The site on this bacterial BrnT family toxin poses a mixed chemical problem. A binder must satisfy the backbone of an exposed strand, cover tryptophans and other nonpolar side chains, and accommodate helices rich in aspartate and glutamate.

Target sequence: MFISRLEWDEDRVQHIARHGIEPDEVWEVCEDPRHLARREGRNRYRLYGQTTEGRYVFVVLEQFKGTVYKLITARDMTTGEKHHFRRLRT

Starting minibinder, 94 residues: NEDDEGLSPKEREKKRRKKIGRKYLKMIFRTLLANAATLKALAPKERRKMIRELKVILKKLAAEVKKYDPNLEATVSFDDGGRFSIIPRRKRDQ

Co-folded model of the target and the binder:
Amino acid sequence: MFISRLEWDEDRVQHIARHGIEPDEVWEVCEDPRHLARREGRNRYRLYGQTTEGRYVFVVLEQFKGTVYKLITARDMTTGEKHHFRRLRT
Amino acid sequence: NEDDEGLSPKEREKKRRKKIGRKYLKMIFRTLLANAATLKALAPKERRKMIRELKVILKKLAAEVKKYDPNLEATVSFDDGGRFSIIPRRKRDQ
Repeated sequence: MFISRLEWDEDRVQHIARHGIEPDEVWEVCEDPRHLARREGRNRYRLYGQTTEGRYVFVVLEQFKGTVYKLITARDMTTGEKHHFRRLRT
Repeated sequence: NEDDEGLSPKEREKKRRKKIGRKYLKMIFRTLLANAATLKALAPKERRKMIRELKVILKKLAAEVKKYDPNLEATVSFDDGGRFSIIPRRKRDQ
């Protein structure tokens, strides 16, 4: 899935900080060529990917138009999500 | 040395430069986060002054991002209350 723009506001940055996730890590997942994307509802997408440091991160984005998205939340993958992600990428 | 097997010298340099560009993007985020509480606490006149000074620094950092990764840029804005917004953008092929 191609994300050309990712809109951030301070509230969303502070929200993901409670999960120990930095904004640059979210952008790295968006740009990970091997990320997995799953549509959830009309305009929401779940992304599973890795940072350049290898951290397994789950991201929820809301699509505004075309390839422009807004960050909703991000967190580390659960153990089950990590195992599933590894299988699908192998 | 990092495993660059299969990459031409040009491709290795491009990969290295993109890593540098991402570090500058991280510096933009960290600069915004480091000043967020202060901006919200300042009176409107002092807040506007600090935003002008921050924008000078942020424009320089954004120029470094584009220098090292020409298709990546970041736009920063502030609202009247001093809350920031940042939009990293990846330009696709023209």

At the start, the binder's second strand paired with the target backbone at Ser4, Leu6 and Trp8, while its first helix lay across target Val13, Pro23 and Trp27. Each design was made from, and compared with, the best so far, called the reference. All structures and changes in binding were computed by a model, and none was measured.

## Design 1: Positions 89 and 92

Mutating binder Arg89 to Tyr and Arg92 to Trp seemed to leave predicted affinity where it was. On the second strand, Arg89 had sat against the like charge of target Arg5, which tyrosine only grazed. In the following loop, Trp92 gave up the contact with target Phe2. Neither mutation was kept.

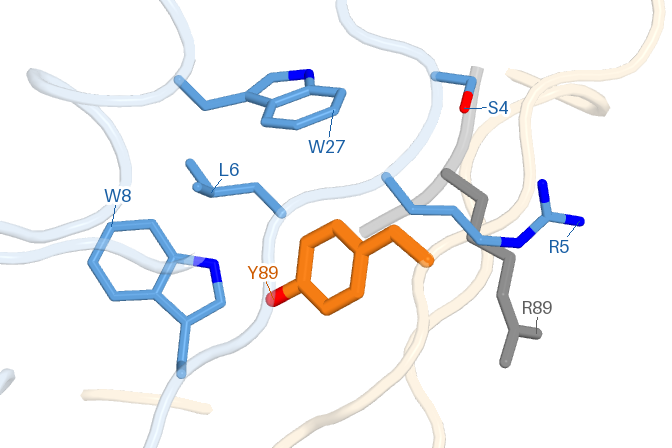
Binder Arg89 to Tyr, with the old side chain gray, the new one orange, and target residues, including Ser4 and Arg5, blue. In every panel, a dashed line is a polar contact in that particular model; the text goes by what most predictions agree on, which may be fewer bonds.

## Design 2: Position 89

The Arg89 to Glu variant was predicted to bind more strongly and became the reference. Glutamate still rested against target Arg5, but without crowding positive charges together, which probably contributed. Binder Phe84 also gained a backbone hydrogen bond to target Glu10.

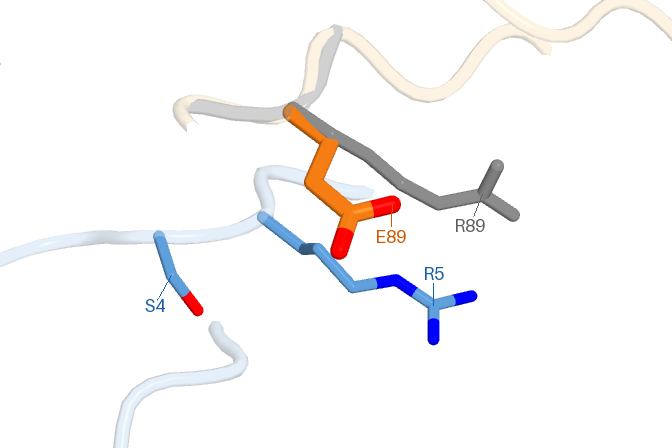
Binder Arg89 to Glu beside target Ser4 and Arg5.

## Design 3: Position 89

For Glu89 to Tyr, the computed verdict was destabilizing for binding, so glutamate stayed. Tyrosine touched target Ser4 as well as Arg5, while binder Leu25 lost contact with target Trp27. Removing the positive charge was apparently not enough, and a bulky ring may fit poorly here.

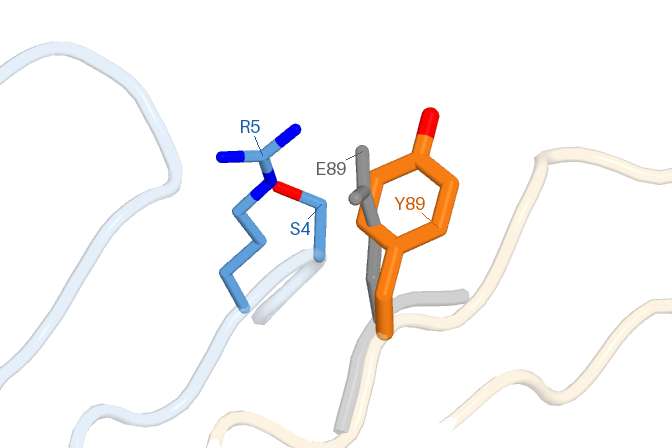
Binder Glu89 to Tyr beside target Ser4 and Arg5.

## Design 4: Position 22

Arg22 to Asn, in the binder's first helix, appeared to leave modelled affinity unchanged and was not kept. Arginine had leaned on target Glu28, whereas the shorter asparagine hardly reached the surface. A new salt bridge from binder Lys18 to target Glu31 may have compensated.

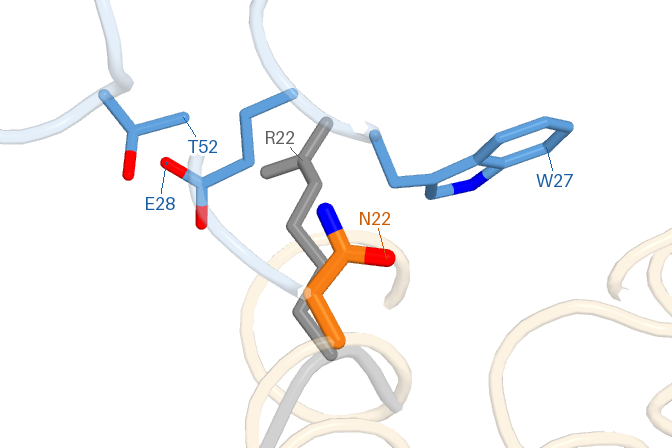
Binder Arg22 to Asn near target Trp27 and Glu28.

## Design 5: Position 83

The Arg83 to Lys variant was expected to bind about as strongly as the reference, which stood. Lysine preserved this second-strand position's salt bridge with target Asp11, as suits an exchange of positive residues, and also touched target Glu10.

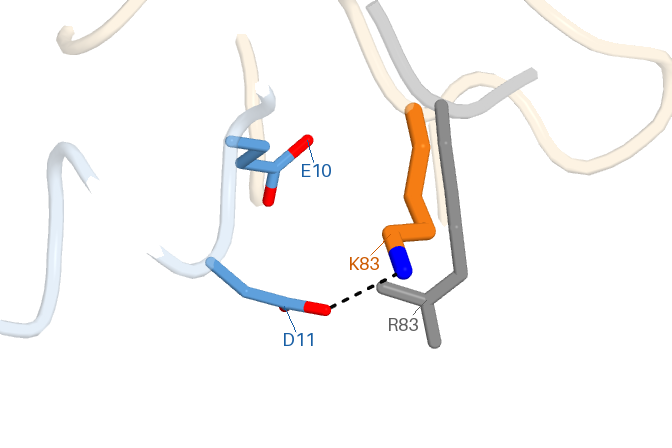
Binder Arg83 to Lys with target Glu10 and Asp11.

## Design 6: Position 88

Pro88 to Thr, in the binder's second strand, was computed to stabilize binding greatly. Proline had paired with the backbone of target Leu6 and nestled against Leu6, Trp8 and Trp27. Threonine kept the pairing and the tryptophan contacts, adding hydrogen bonds to target Trp8 and the Leu6 backbone. Proline has neither a backbone NH nor a hydroxyl, so threonine probably satisfied polar groups that it could not. This design became the reference.

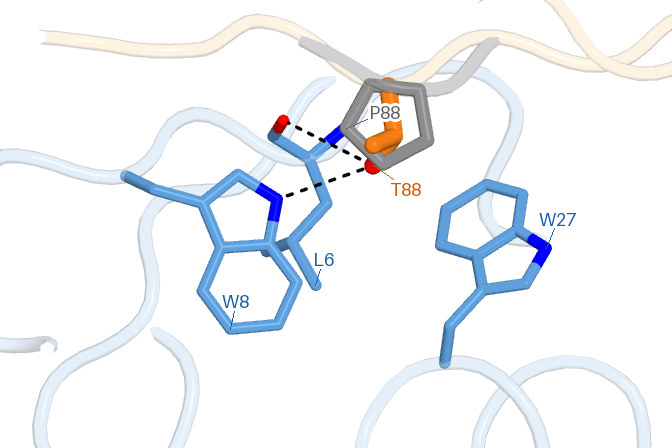
Binder Pro88 to Thr among target Leu6, Trp8 and Trp27.

## Design 7: Positions 29 and 87

Together, Phe29 to Val and Ile87 to Trp left predicted affinity far lower, and both were dropped. From the binder's first helix, Phe29 had covered target Trp8, Val13 and Pro23; valine reached only Pro23. On the strand, Trp87 kept contact with target Arg5 and added Glu7, while binder Glu89 lost a salt bridge it had by then formed with Arg5. Lost nonpolar packing was a plausible cause, but this design could not separate the mutations.

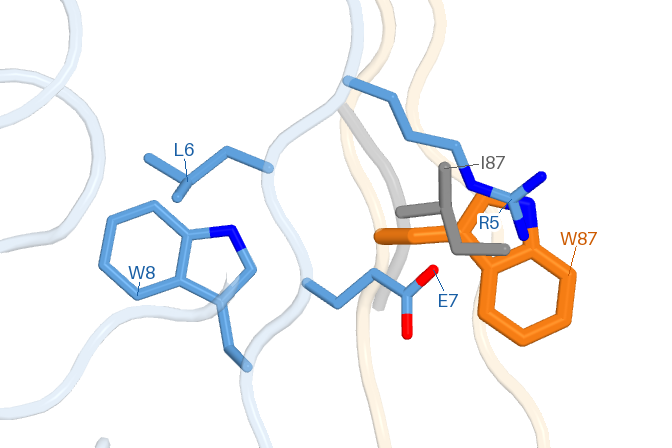
Binder Ile87 to Trp alongside target Arg5 and Glu7.

## Design 8: Positions 26 and 72

The variant carrying Lys26 to Arg and Leu72 to Phe was predicted to bind more strongly and became the reference. In the helix, Arg26 retained lysine's salt bridge with target Asp24 and also lay against Glu22. On the first strand, Phe72 met target Trp27 as leucine had, now with an aromatic ring. Binder Thr88 gained a hydrogen bond to that tryptophan, though it lost packing against target Trp8. Either mutation, or both, could have supplied the benefit.

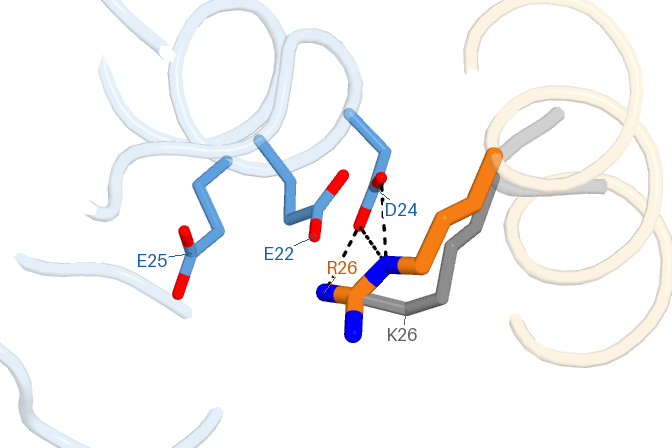
Binder Lys26 to Arg near target Glu22, Asp24 and Glu25.

## Design 9: Position 29

The model judged Phe29 to Leu severely destabilizing for binding, so phenylalanine stayed. Leucine still touched target Val13 and Pro23 but, like valine earlier, missed Trp8. Binder Arg90 also lost contacts. Hydrophobicity alone seemed insufficient: the position probably needed the ring's reach to the tryptophan.

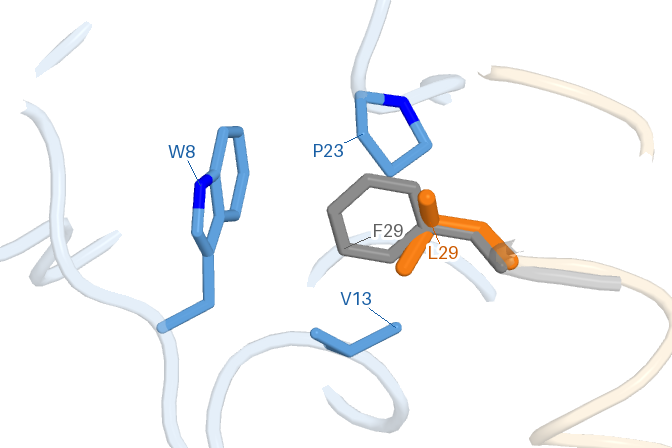
Binder Phe29 to Leu with target Trp8, Val13 and Pro23.

## Design 10: Position 18

Lys18 to Ala, in the binder's first helix, seemed to leave computed affinity much as before and was not adopted. Lysine's salt bridge with target Glu31 vanished, and alanine made no lasting contact. Such ion pairs often contribute little when water competes for the charges.

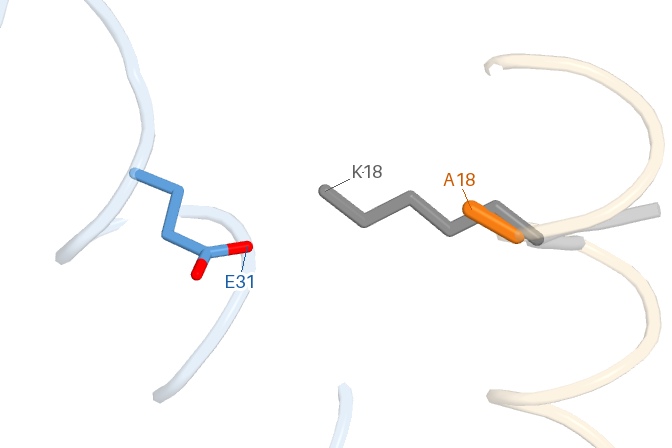
Binder Lys18 to Ala near target Glu31.

## Design 11: Positions 21 and 86

With Gly21 to Ala and Ile86 to Val, the binder was predicted to hold about as strongly as the reference, and neither was kept. Helix position 21 had no persistent target contact in either form. On the strand, valine preserved isoleucine's backbone hydrogen bond and packing with target Trp8, suggesting that the extra carbon was dispensable.

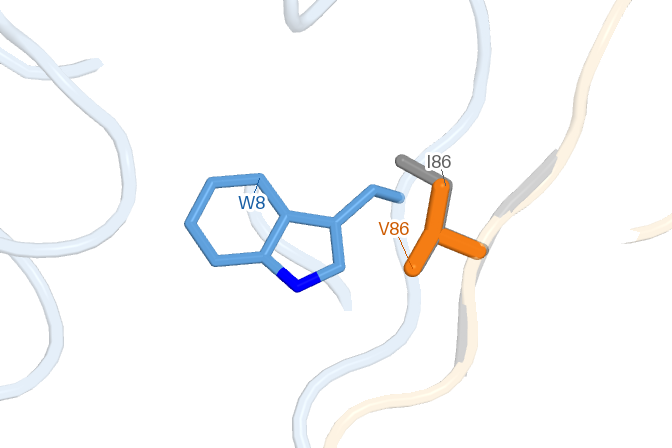
Binder Ile86 to Val beside target Trp8.

## Design 12: Position 83

For Arg83 to Asn, the predicted effect on binding was neutral, and arginine stayed. In this reference it formed salt bridges with target Glu10 and Asp11, whereas asparagine merely brushed Glu10. Those bridges apparently added little.

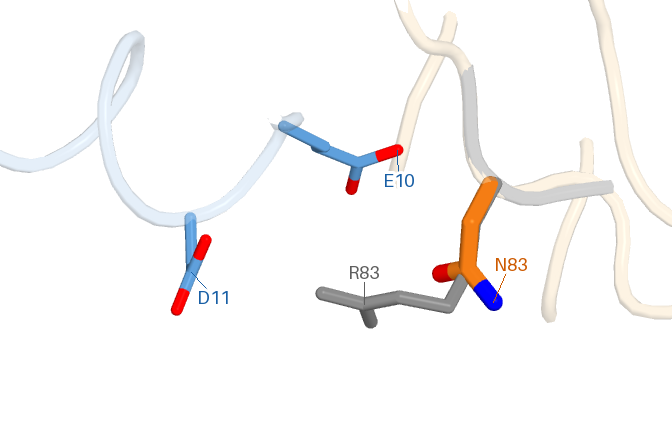
Binder Arg83 to Asn with target Glu10 and Asp11.

## Design 13: Position 83

Arg83 to Lys, now in the newer reference, again left modelled affinity about level and was not kept. Lysine held the salt bridge with target Asp11 and still touched Glu10, though without pairing with its charge.

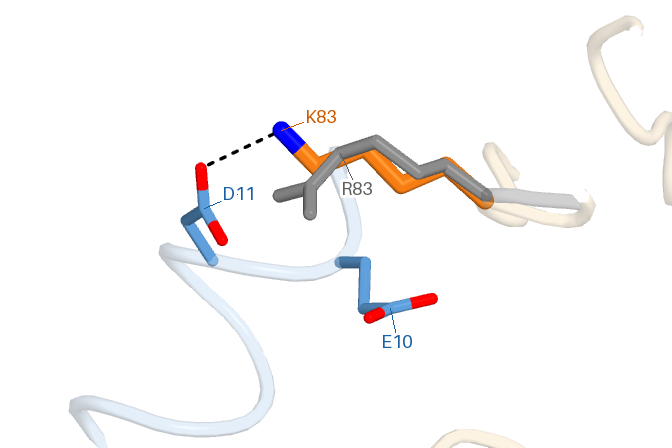
Binder Arg83 to Lys beside target Glu10 and Asp11.

## Design 14: Position 89

The Glu89 to Leu variant was expected to bind about as well as the reference, which remained in place. Leucine lay against target Arg5 without glutamate's salt bridge. Read alongside arginine and tyrosine, this suggested that a moderately sized side chain with no positive charge mattered more than an ion pair.

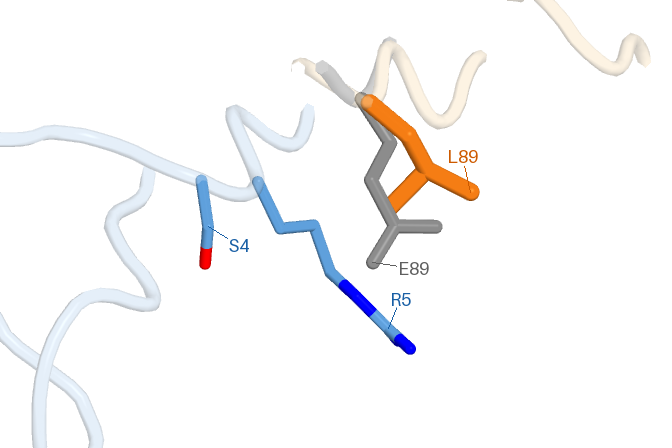
Binder Glu89 to Leu beside target Ser4 and Arg5.

## Design 15: Position 83

Arg83 to Val was computed to be neutral for binding and was not carried forward. Valine stayed against target Glu10 but lost the salt bridges to Glu10 and Asp11, further evidence that charge was optional here.

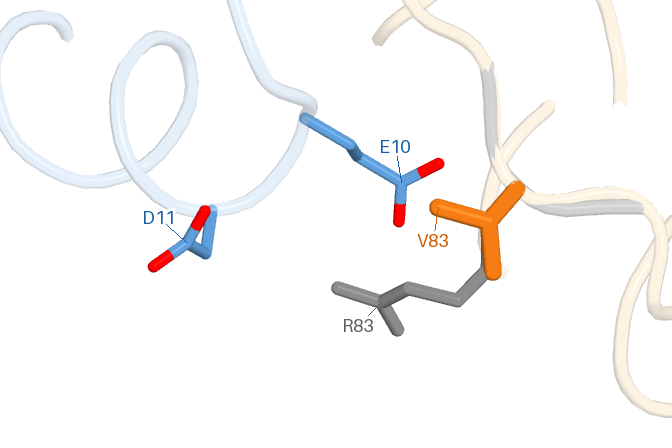
Binder Arg83 to Val with target Glu10 and Asp11.

## Design 16: Position 88

Thr88 to Val left predicted affinity far lower, and threonine stayed. Valine has nearly the same shape, with a methyl in place of the hydroxyl. It kept backbone pairing with target Leu6 and packing against Trp27, but lost the side-chain hydrogen bonds to Trp8, Trp27 and the Leu6 backbone. Although binder Lys18 and Arg90 also lost contacts, the comparison pointed to the hydroxyl, beyond simple removal of proline, as threonine's advantage.

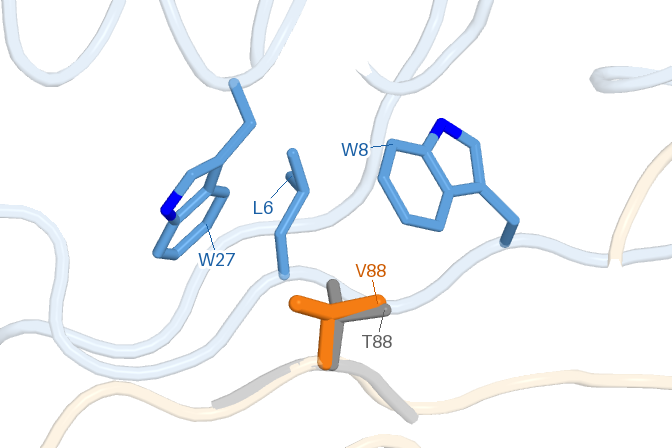
Binder Thr88 to Val among target Leu6, Trp8 and Trp27.

## Design 17: Positions 85 and 92

The variant with Ser85 to Thr and Arg92 to Lys was modelled to bind about as strongly as the reference and did not replace it. Strand position 85 only skimmed target Trp8 with either residue, and lysine maintained the loop's contact with target Phe2.

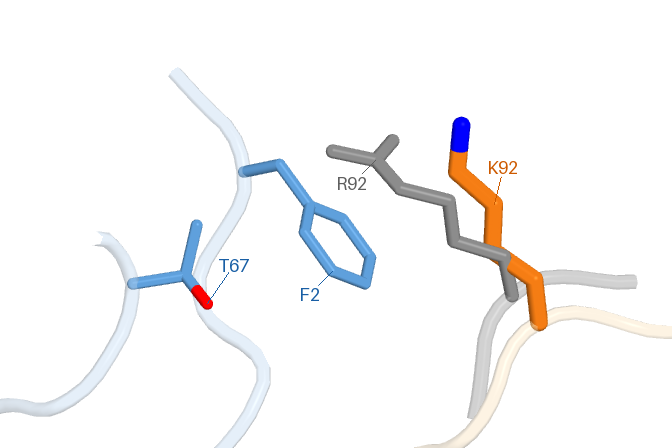
Binder Arg92 to Lys near target Phe2 and Thr67.

## Design 18: Position 22

For Arg22 to Tyr, the computed verdict on binding was neutral, so arginine stayed. Tyrosine kept contact with target Asp24, added Trp27 and Glu28, and traded the salt bridge with Glu31 for a hydrogen bond. Contacts lost by binder Arg90 may have offset the broader coverage.

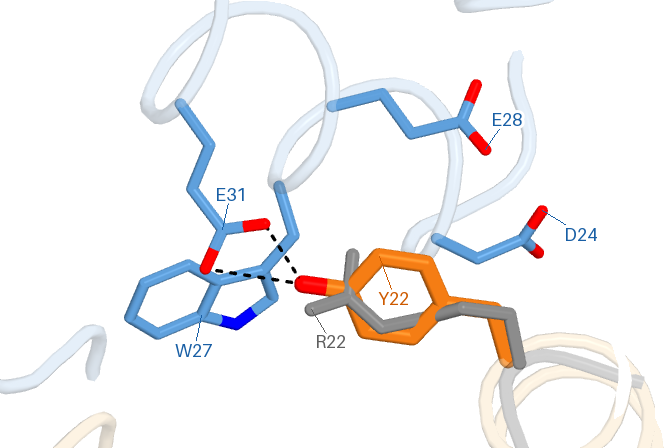
Binder Arg22 to Tyr with target Asp24, Trp27, Glu28 and Glu31.

## What the target wants

The best of the series was Design 8, predicted to bind far more strongly than the start. It carried Lys26 to Arg, Leu72 to Phe, Pro88 to Thr and Arg89 to Glu.

Final sequence: NEDDEGLSPKEREKKRRKKIGRKYLRMIFRTLLANAATLKALAPKERRKMIRELKVILKKLAAEVKKYDPNFEATVSFDDGGRFSIITERKRDQ

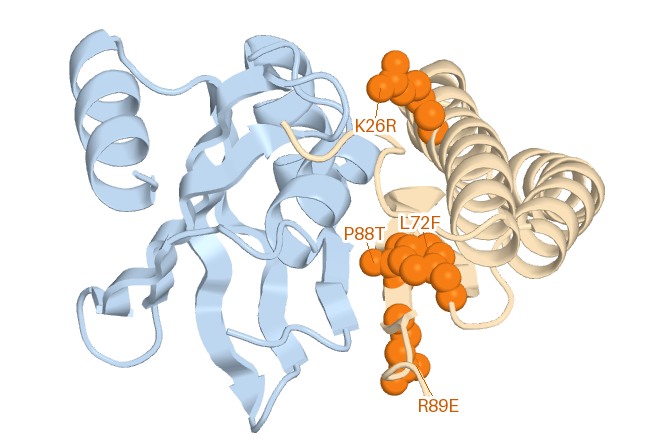
The final complex, with the target pale blue, the binder pale orange, and side chains that differ from the start as orange spheres.

The predictions favored a binder strand paired with the target backbone through positions 84, 86, 88 and 90. The clearest side-chain preferences lay beside the target's tryptophans: threonine at binder position 88, hydrogen bonding to target Leu6, Trp8 and Trp27, and phenylalanine at 29, spanning target Trp8, Val13 and Pro23. Binder Arg26 and Phe72 were favored as a pair, and glutamate or leucine suited position 89, opposite target Arg5.

The predictions argued against proline or valine at binder position 88, a smaller aliphatic residue at 29, and arginine or tyrosine at 89. Despite the target's acidity, the salt bridges from binder positions 18, 22 and 83 could each be given up with little change in predicted binding.